# Mutating a nanobody against an Eggerthella transcriptional repressor

The surface this nanobody covers consists of two helices and their connecting loop, on a transcriptional repressor from an unclassified Eggerthella. All structures and outcomes here are computed predictions, untested by experiment.

Target: MNKNAQIILDTINASTDHPTAEQVYLHLKERGTKVSMATVYNNLASLYAKGLIRKVAVPGFPDRYDNVTRHDHLVCQNCGRLVDVSLEDFTESIQRDSGAQIISYDLNVTYLCPECTEARVGKDALHN

Starting nanobody: QVQLQESGGGLVQAGGSLRLSCAASGNIPNIIESGWYRQAPGKEREFVAGIYSGGNTDYADSVKGRFTISRDNAKNTVYLQMNSLKPEDTAVYYCAVNRFGSRTSLESYTYWGQGTQVTVSS

Predicted structure:
């Protein structure tokens, strides 16, 4: 693993928040590392393909990156806010219901957070 | 306001050792990396050593095997043990703590100390 990839991996594993690629880039830049955003994306893609990090897709917002510790997220479709949730491991139930031996799964639950629900209800009432 | 206070700098002969300390005066949330940078006269500030909140360490190639970074979480203090010092290690050494913002923020923040002078005579 090259040095830039190791710094990126350490940054993601050290974060308690789910950093974007830009936040990772800014950290490397602060350390004086001469990298491009393209290099950061390429390293993130490689780390993801190797199973060393997770990626959380947020529709309409930049992807977020996470350590591989098993945990799940609620993702607000409107504002992109992530909320950590503790759900059980669904591996056995997925295998039972599907009849397949699964290798892995990713669970990201899309919802509308309470703040955005209140704002949408108010906005819809004003327009209707 | 959090402040970082360096100590342990000074004048030392080549081949000698120094131990730098960096104490934080308050709590810094969401720390990614704590570390040391240095700046010699007429040069840009450069990374020296860092320790991630998860415990992994990283070093500039010029100091690998000679410098060791460590952390005492109970004292909120980061240390840099500098052995086999060379005249080219002469610089002002700065403690730095890097953090990310909130979950919805794209900002990163670095807290800097005042700096401590290290001078290595031949």
């Amino acid at each position: 693993m090259n040095k830039n990839a190791q710094i990126i991996l350490d940054t993601i594993n050290a974060s308690t928040d789910h950093p974007t690629a830009e936040q990772v880039y800014l950290h490397l830049k602060e350390r004086g590392t001469k990298v491009s955003m393209a290099t950061v994306y390429n390293n993130l893609a490689s780390l993801y393909a190797k199973g060393l990090i997770r990626k959380v897709a947020v529709p309409g917002f930049p992807d977020r990156y996470d350590n591989v510790t098993r945990h799940d997220h609620l993702v607000c479709q409107n504002c992109g806010r992530l909320v950590d949730v503790s759900l059980e491991d669904f591996t056995e139930s997925i295998q039972r219901d599907s009849g397949a031996q699964i290798i892995s799964y990713d669970l990201n639950v899309t919802y509308l957070c309470p703040e955005c629900t209140e704002a949408r209800v108010g906005k819809d009432a004003l327009h209707n | 306001q959090v402040q970082l206070q360096e100590s342990g700098g000074g004048l030392v002969q080549a081949g000698g050792s120094l131990r730098l300390s960096c104490a934080a005066s308050g709590n810094i949330p969401n720390i990614i990396e704590s570390g040391w940078y240095r700046q010699a006269p007429g040069k840009e500030r450069e990374f020296v050593a860092g320790i991630y909140s998860g415990g992994n360490t990283d070093y500039a190639d010029s100091v690998k095997g000679r410098f060791t970074i460590s952390r005492d979480n109970a004292k909120n203090t980061v240390y840099l043990q500098m052995n086999s010092l060379k005249p080219e290690d002469t610089a002002v050494y700065y403690c730095a703590v890097n953090r990310f913002g909130s979950r919805t923020s794209l900002e990163s923040y670095t807290y800097w100390g005042q700096g401590t002078q290290v001078t290595v005579s031949s």

Numbering runs sequentially along each chain, without an antibody scheme. Each mutant is made from and compared with the template, the best design so far.

## 1. S53G

Q: What is the expected effect of S53G, in CDR2, on binding?

A: It is expected to diminish binding, so the template stays. S53 hydrogen-bonds to the backbone of target A14. Glycine lacks the hydroxyl for that bond, which may be why the mutant cannot be placed reliably.

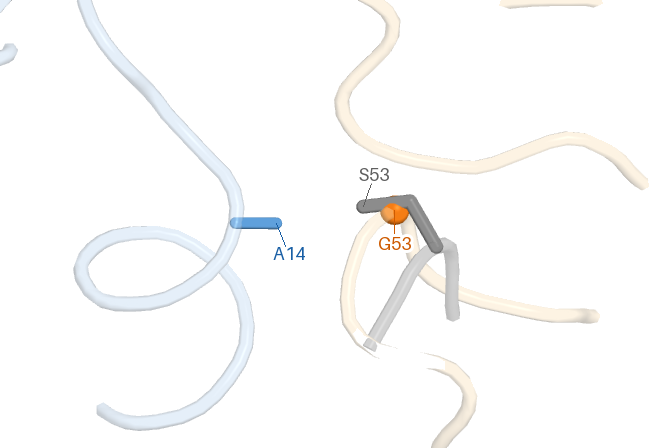
S53G beside target A14, with the old side chain gray, the new orange and target residues blue. Throughout, dashed lines are the polar contacts of just the one model drawn; some don't hold up in repeat predictions, and the text doesn't count them.

## 2. E33D

Q: Assume E33D is introduced in CDR1. Is binding predicted to drop?

A: Yes, it is predicted to drop sharply, and E33 stays. This glutamate hydrogen-bonds to and rests against target H27, and forms a salt bridge with target R31. The mutant has no dependable placement; aspartate keeps the charge but probably lacks the reach.

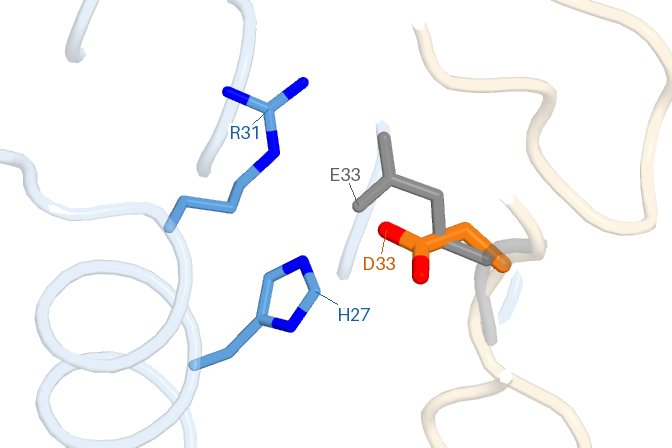
E33D overlaid on the template's pose, with target H27 and R31.

## 3. T110N

Q: If we make T110N in CDR3, do we lose affinity?

A: No, predicted affinity is about the same. Both side chains hydrogen-bond to target E30, so either polar group seems to serve. The template keeps T110.

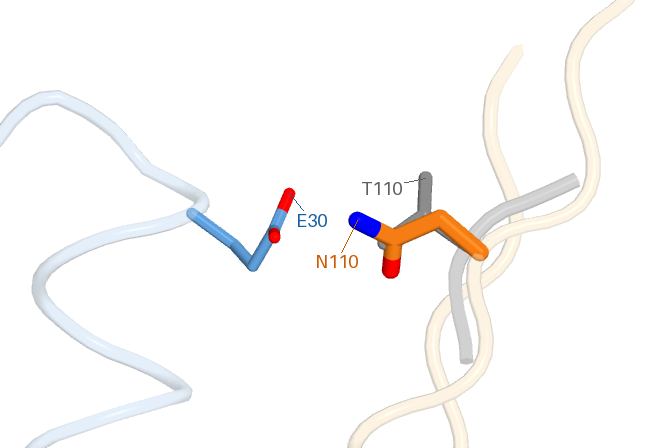
T110N beside target E30.

## 4. I32L

Q: How is I32L, in CDR1, expected to affect binding?

A: It is expected to diminish binding greatly and is discarded. I32 nestles against target T11, A14 and S15, whereas the mutant's position is uncertain. Leucine is equally large but branches farther from the backbone, suggesting that shape matters here.

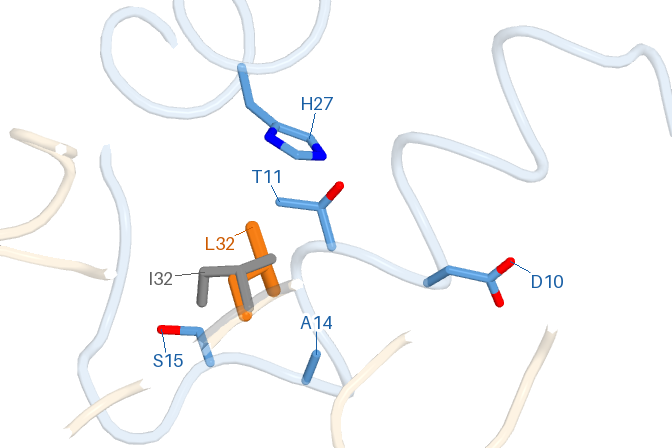
I32L overlaid on the template's pose, with target D10, T11, A14, S15 and H27.

## 5. E33P

Q: Suppose CDR1 carries E33P. Is binding predicted to drop?

A: Yes, a steep drop is predicted, so E33 remains. No convincing arrangement emerges. Proline can supply neither the hydrogen bond to target H27 nor the salt bridge to R31, and may also distort the loop.

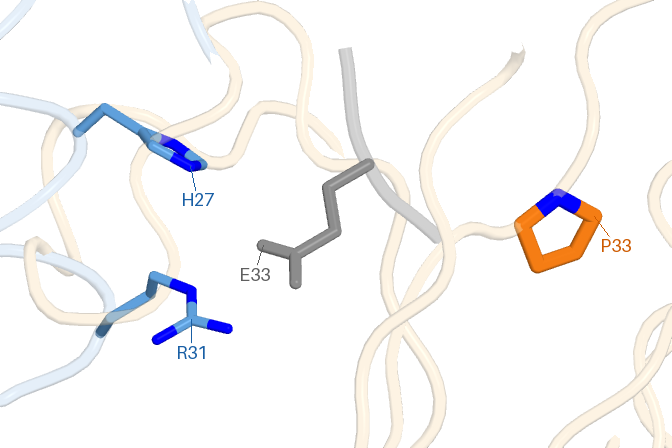
E33P overlaid on the template's pose, with target H27 and R31.

## 6. I32V and N98S

Q: If we make I32V in CDR1 and N98S in CDR3, do we lose affinity?

A: No, predicted affinity rises, and this mutant becomes the template. Valine keeps isoleucine's early branching and its contacts with target T11 and S15, but loses A14. N98 hydrogen-bonds to and leans on target H27, which serine only grazes.

Elsewhere, binder N30 gains contact with target D17, while binder T110 loses its bond to target E30. These contacts do not clearly explain the gain, and neither mutation can be credited alone.

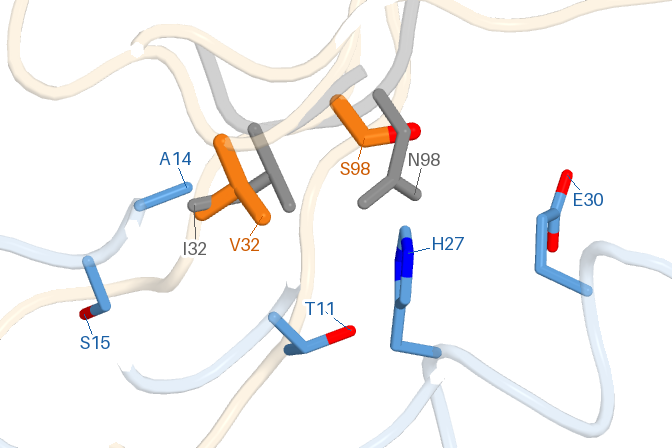
I32V and N98S with target T11, A14, S15, H27 and E30.

## 7. N56D

Q: What effect on binding is expected from N56D, in CDR2?

A: Weaker binding is expected, so N56 stays. Its amide touches and hydrogen-bonds to target D10. Aspartate instead sets one negative charge beside another, probably causing repulsion. Binder Y52 also loses contact with target T11.

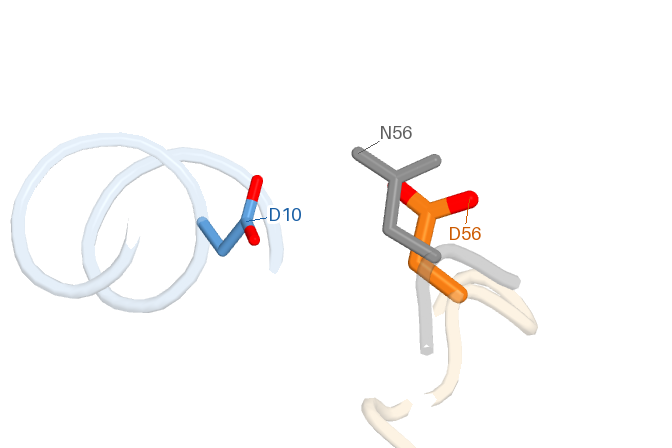
N56D beside target D10.

## 8. Y52F

Q: Assume Y52F is introduced in CDR2. Is binding predicted to drop?

A: No, it is predicted to rise, and F52 joins the template. The ring still lies against target D10, T11 and A14, though the hydrogen bond to R31 goes. Binder T110 regains its bond to target E30. The ring's fit appears to matter more than the hydroxyl.

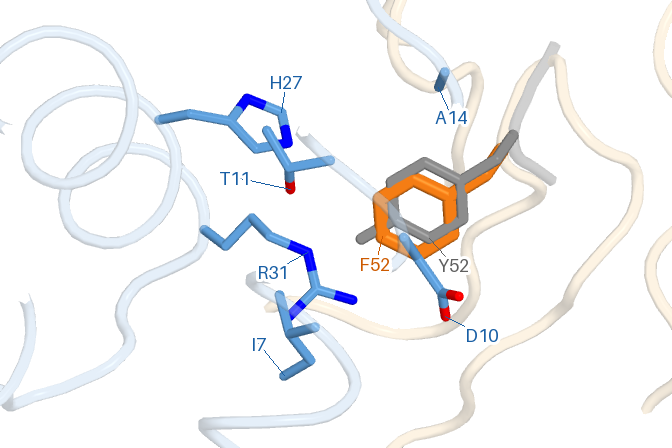
Y52F with target I7, D10, T11, A14, H27 and R31.

## 9. G101V

Q: Does making G101V in CDR3 cost affinity?

A: No, modelled affinity is roughly unchanged, and G101 stays. Glycine only brushes target D17 and Q23. Valine's backbone hydrogen-bonds to D17, with no evident benefit.

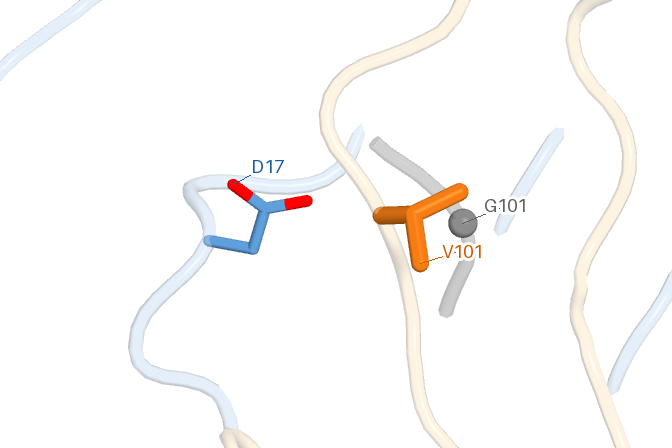
G101V beside target D17.

## 10. E33Q

Q: What is E33Q, in CDR1, expected to do to binding?

A: It is expected to weaken binding greatly, leaving the template unchanged. E33 touches target H27 and R31, bonding with both, while the mutant has no trustworthy placement. Glutamine is similar in length but neutral, which points to the lost salt bridge with R31.

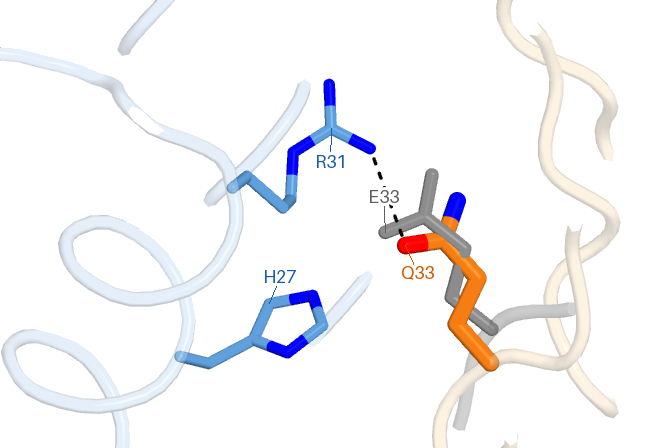
E33Q with target H27 and R31.

## 11. F100E and R103V

Q: Suppose CDR3 carries F100E and R103V. Is binding predicted to drop?

A: No, it is predicted to stay about level, and neither is carried forward. F100 covers target T11, S15, P19, Q23 and H27. Glutamate instead touches and hydrogen-bonds to target T16 and D17, close to D17's like charge.

Binder R103 makes a backbone hydrogen bond to target R64 but sits near the positive target R81; valine merely skims target Q23 and R64. Binder Y109 gains contact with target L26, and binder N30 loses its bond to target T16. Gains and losses may cancel.

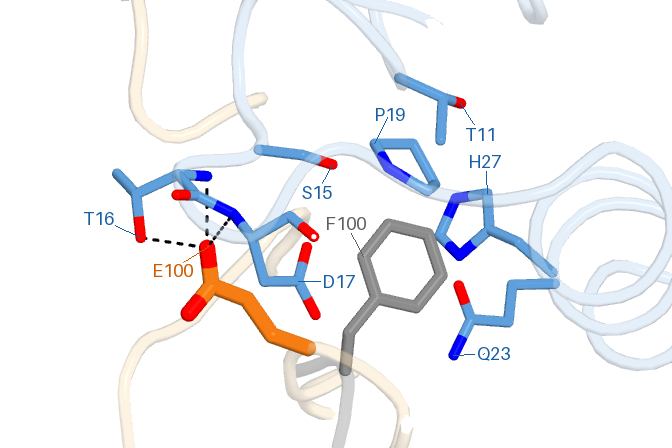
F100E with target T11, S15, T16, D17, P19, Q23 and H27.

## 12. F52R

Q: If we make F52R in CDR2, do we lose affinity?

A: Yes, predicted affinity falls steeply, so F52 stays. Arginine forms a salt bridge with target D10, but gives up the ring's packing against T11 and A14 and brings positive charge near R31. Binder S53 also loses its bond to target A14. These costs apparently outweigh new contacts by binder V32, D58 and F100.

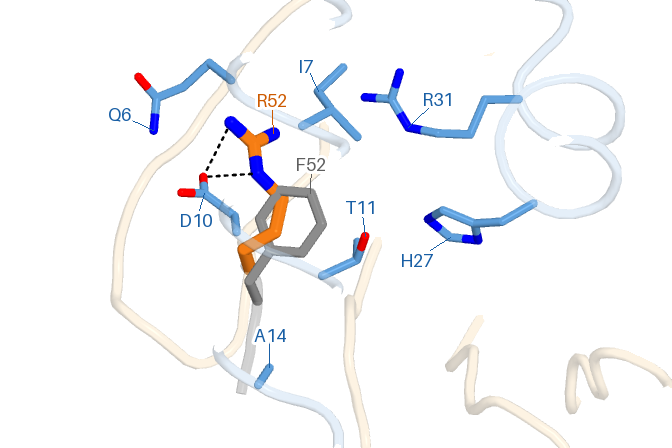
F52R with target Q6, I7, D10, T11, A14, H27 and R31.

## 13. F52V and F100L

Q: What is the expected effect of F52V in CDR2 with F100L in CDR3?

A: Much weaker binding is expected, and both are discarded. Of the rings' target contacts, V52 keeps only D10, and L100 only P19 and Q23. Binder V32 trades target T11 for A14, and binder S53 loses its hydrogen bond. The smaller side chains probably cover too little surface, though their separate effects are unknown.

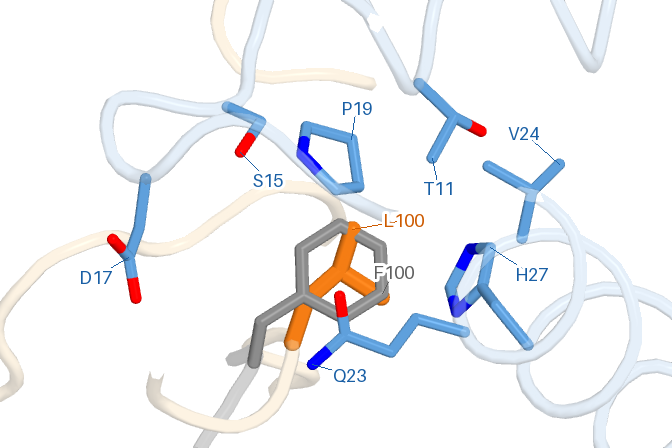
F100L with target T11, S15, D17, P19, Q23, V24 and H27.

## 14. S98M

Q: Assume S98M is introduced in CDR3. Is binding predicted to drop?

A: No, it is predicted to rise, and M98 enters the template. Serine scarcely reaches target H27 and E30, while methionine lies against both and R31. Its long, flexible side chain plausibly fills space along this helix. Binder D58 also gains contact with target I7.

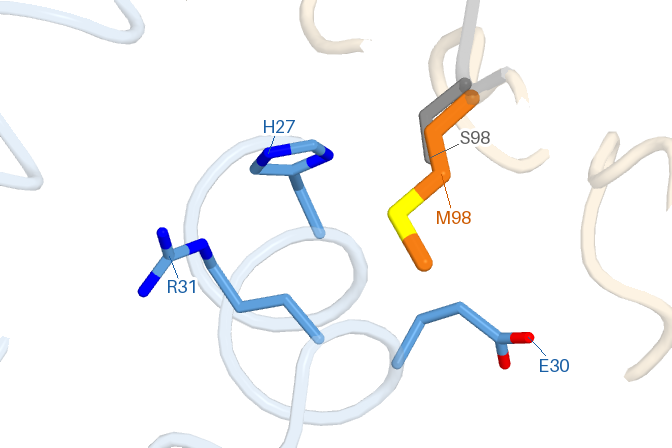
S98M with target H27, E30 and R31.

## 15. E33Q

Q: If we make E33Q in CDR1 with M98 present, do we lose affinity?

A: Yes, predicted affinity falls sharply, and E33 stays. Glutamate bonds to target H27 and R31, and the mutant again cannot be positioned reliably. Added packing nearby apparently cannot replace the charge.

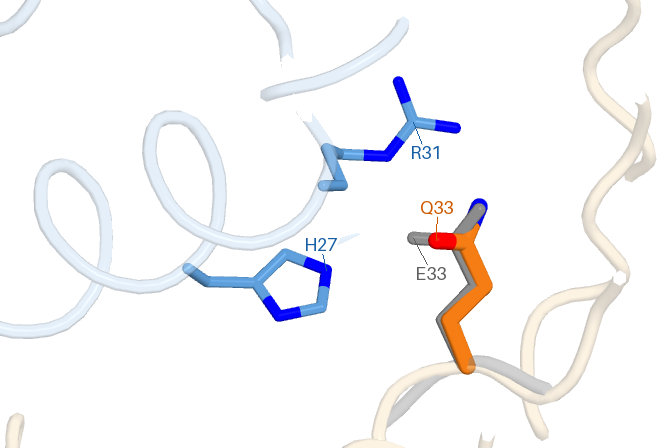
E33Q overlaid on the template's pose, with target H27 and R31.

## What this target wants

The best design carries I32V, Y52F and N98M. It is predicted to bind far better than the start, with moderate confidence in its modelled interface.

Final nanobody: QVQLQESGGGLVQAGGSLRLSCAASGNIPNIVESGWYRQAPGKEREFVAGIFSGGNTDYADSVKGRFTISRDNAKNTVYLQMNSLKPEDTAVYYCAVMRFGSRTSLESYTYWGQGTQVTVSS

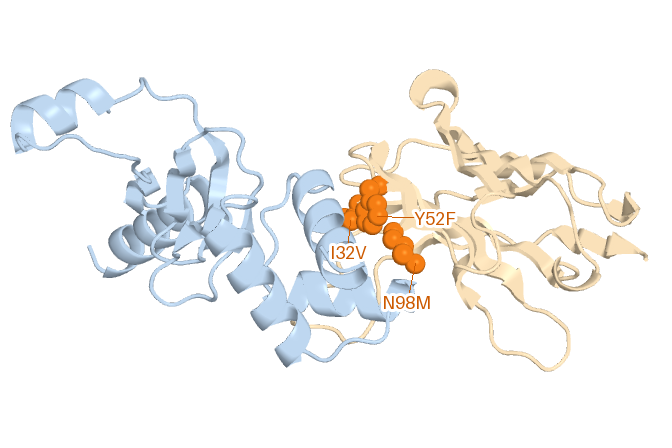
The final complex, target pale blue and binder pale orange, with side chains that differ from the start as orange spheres.

The predictions favor glutamate at binder position 33, apparently for both the reach and the charge to engage target H27 and R31. Around it they favor a β-branched residue at 32, phenylalanine at 52 against target D10, T11 and A14, and methionine at 98 along target H27, E30 and R31. Binder S53 and N56 supply hydrogen bonds worth keeping. Binder F100 packs broadly, although glutamate is tolerated there alongside R103V, and positions 101 and 110 accept the mutations tried.

The predictions disfavor shortening or neutralizing binder E33, leucine at 32, glycine at 53, negative charge at 56, arginine at 52, and shrinking the rings at 52 and 100 together.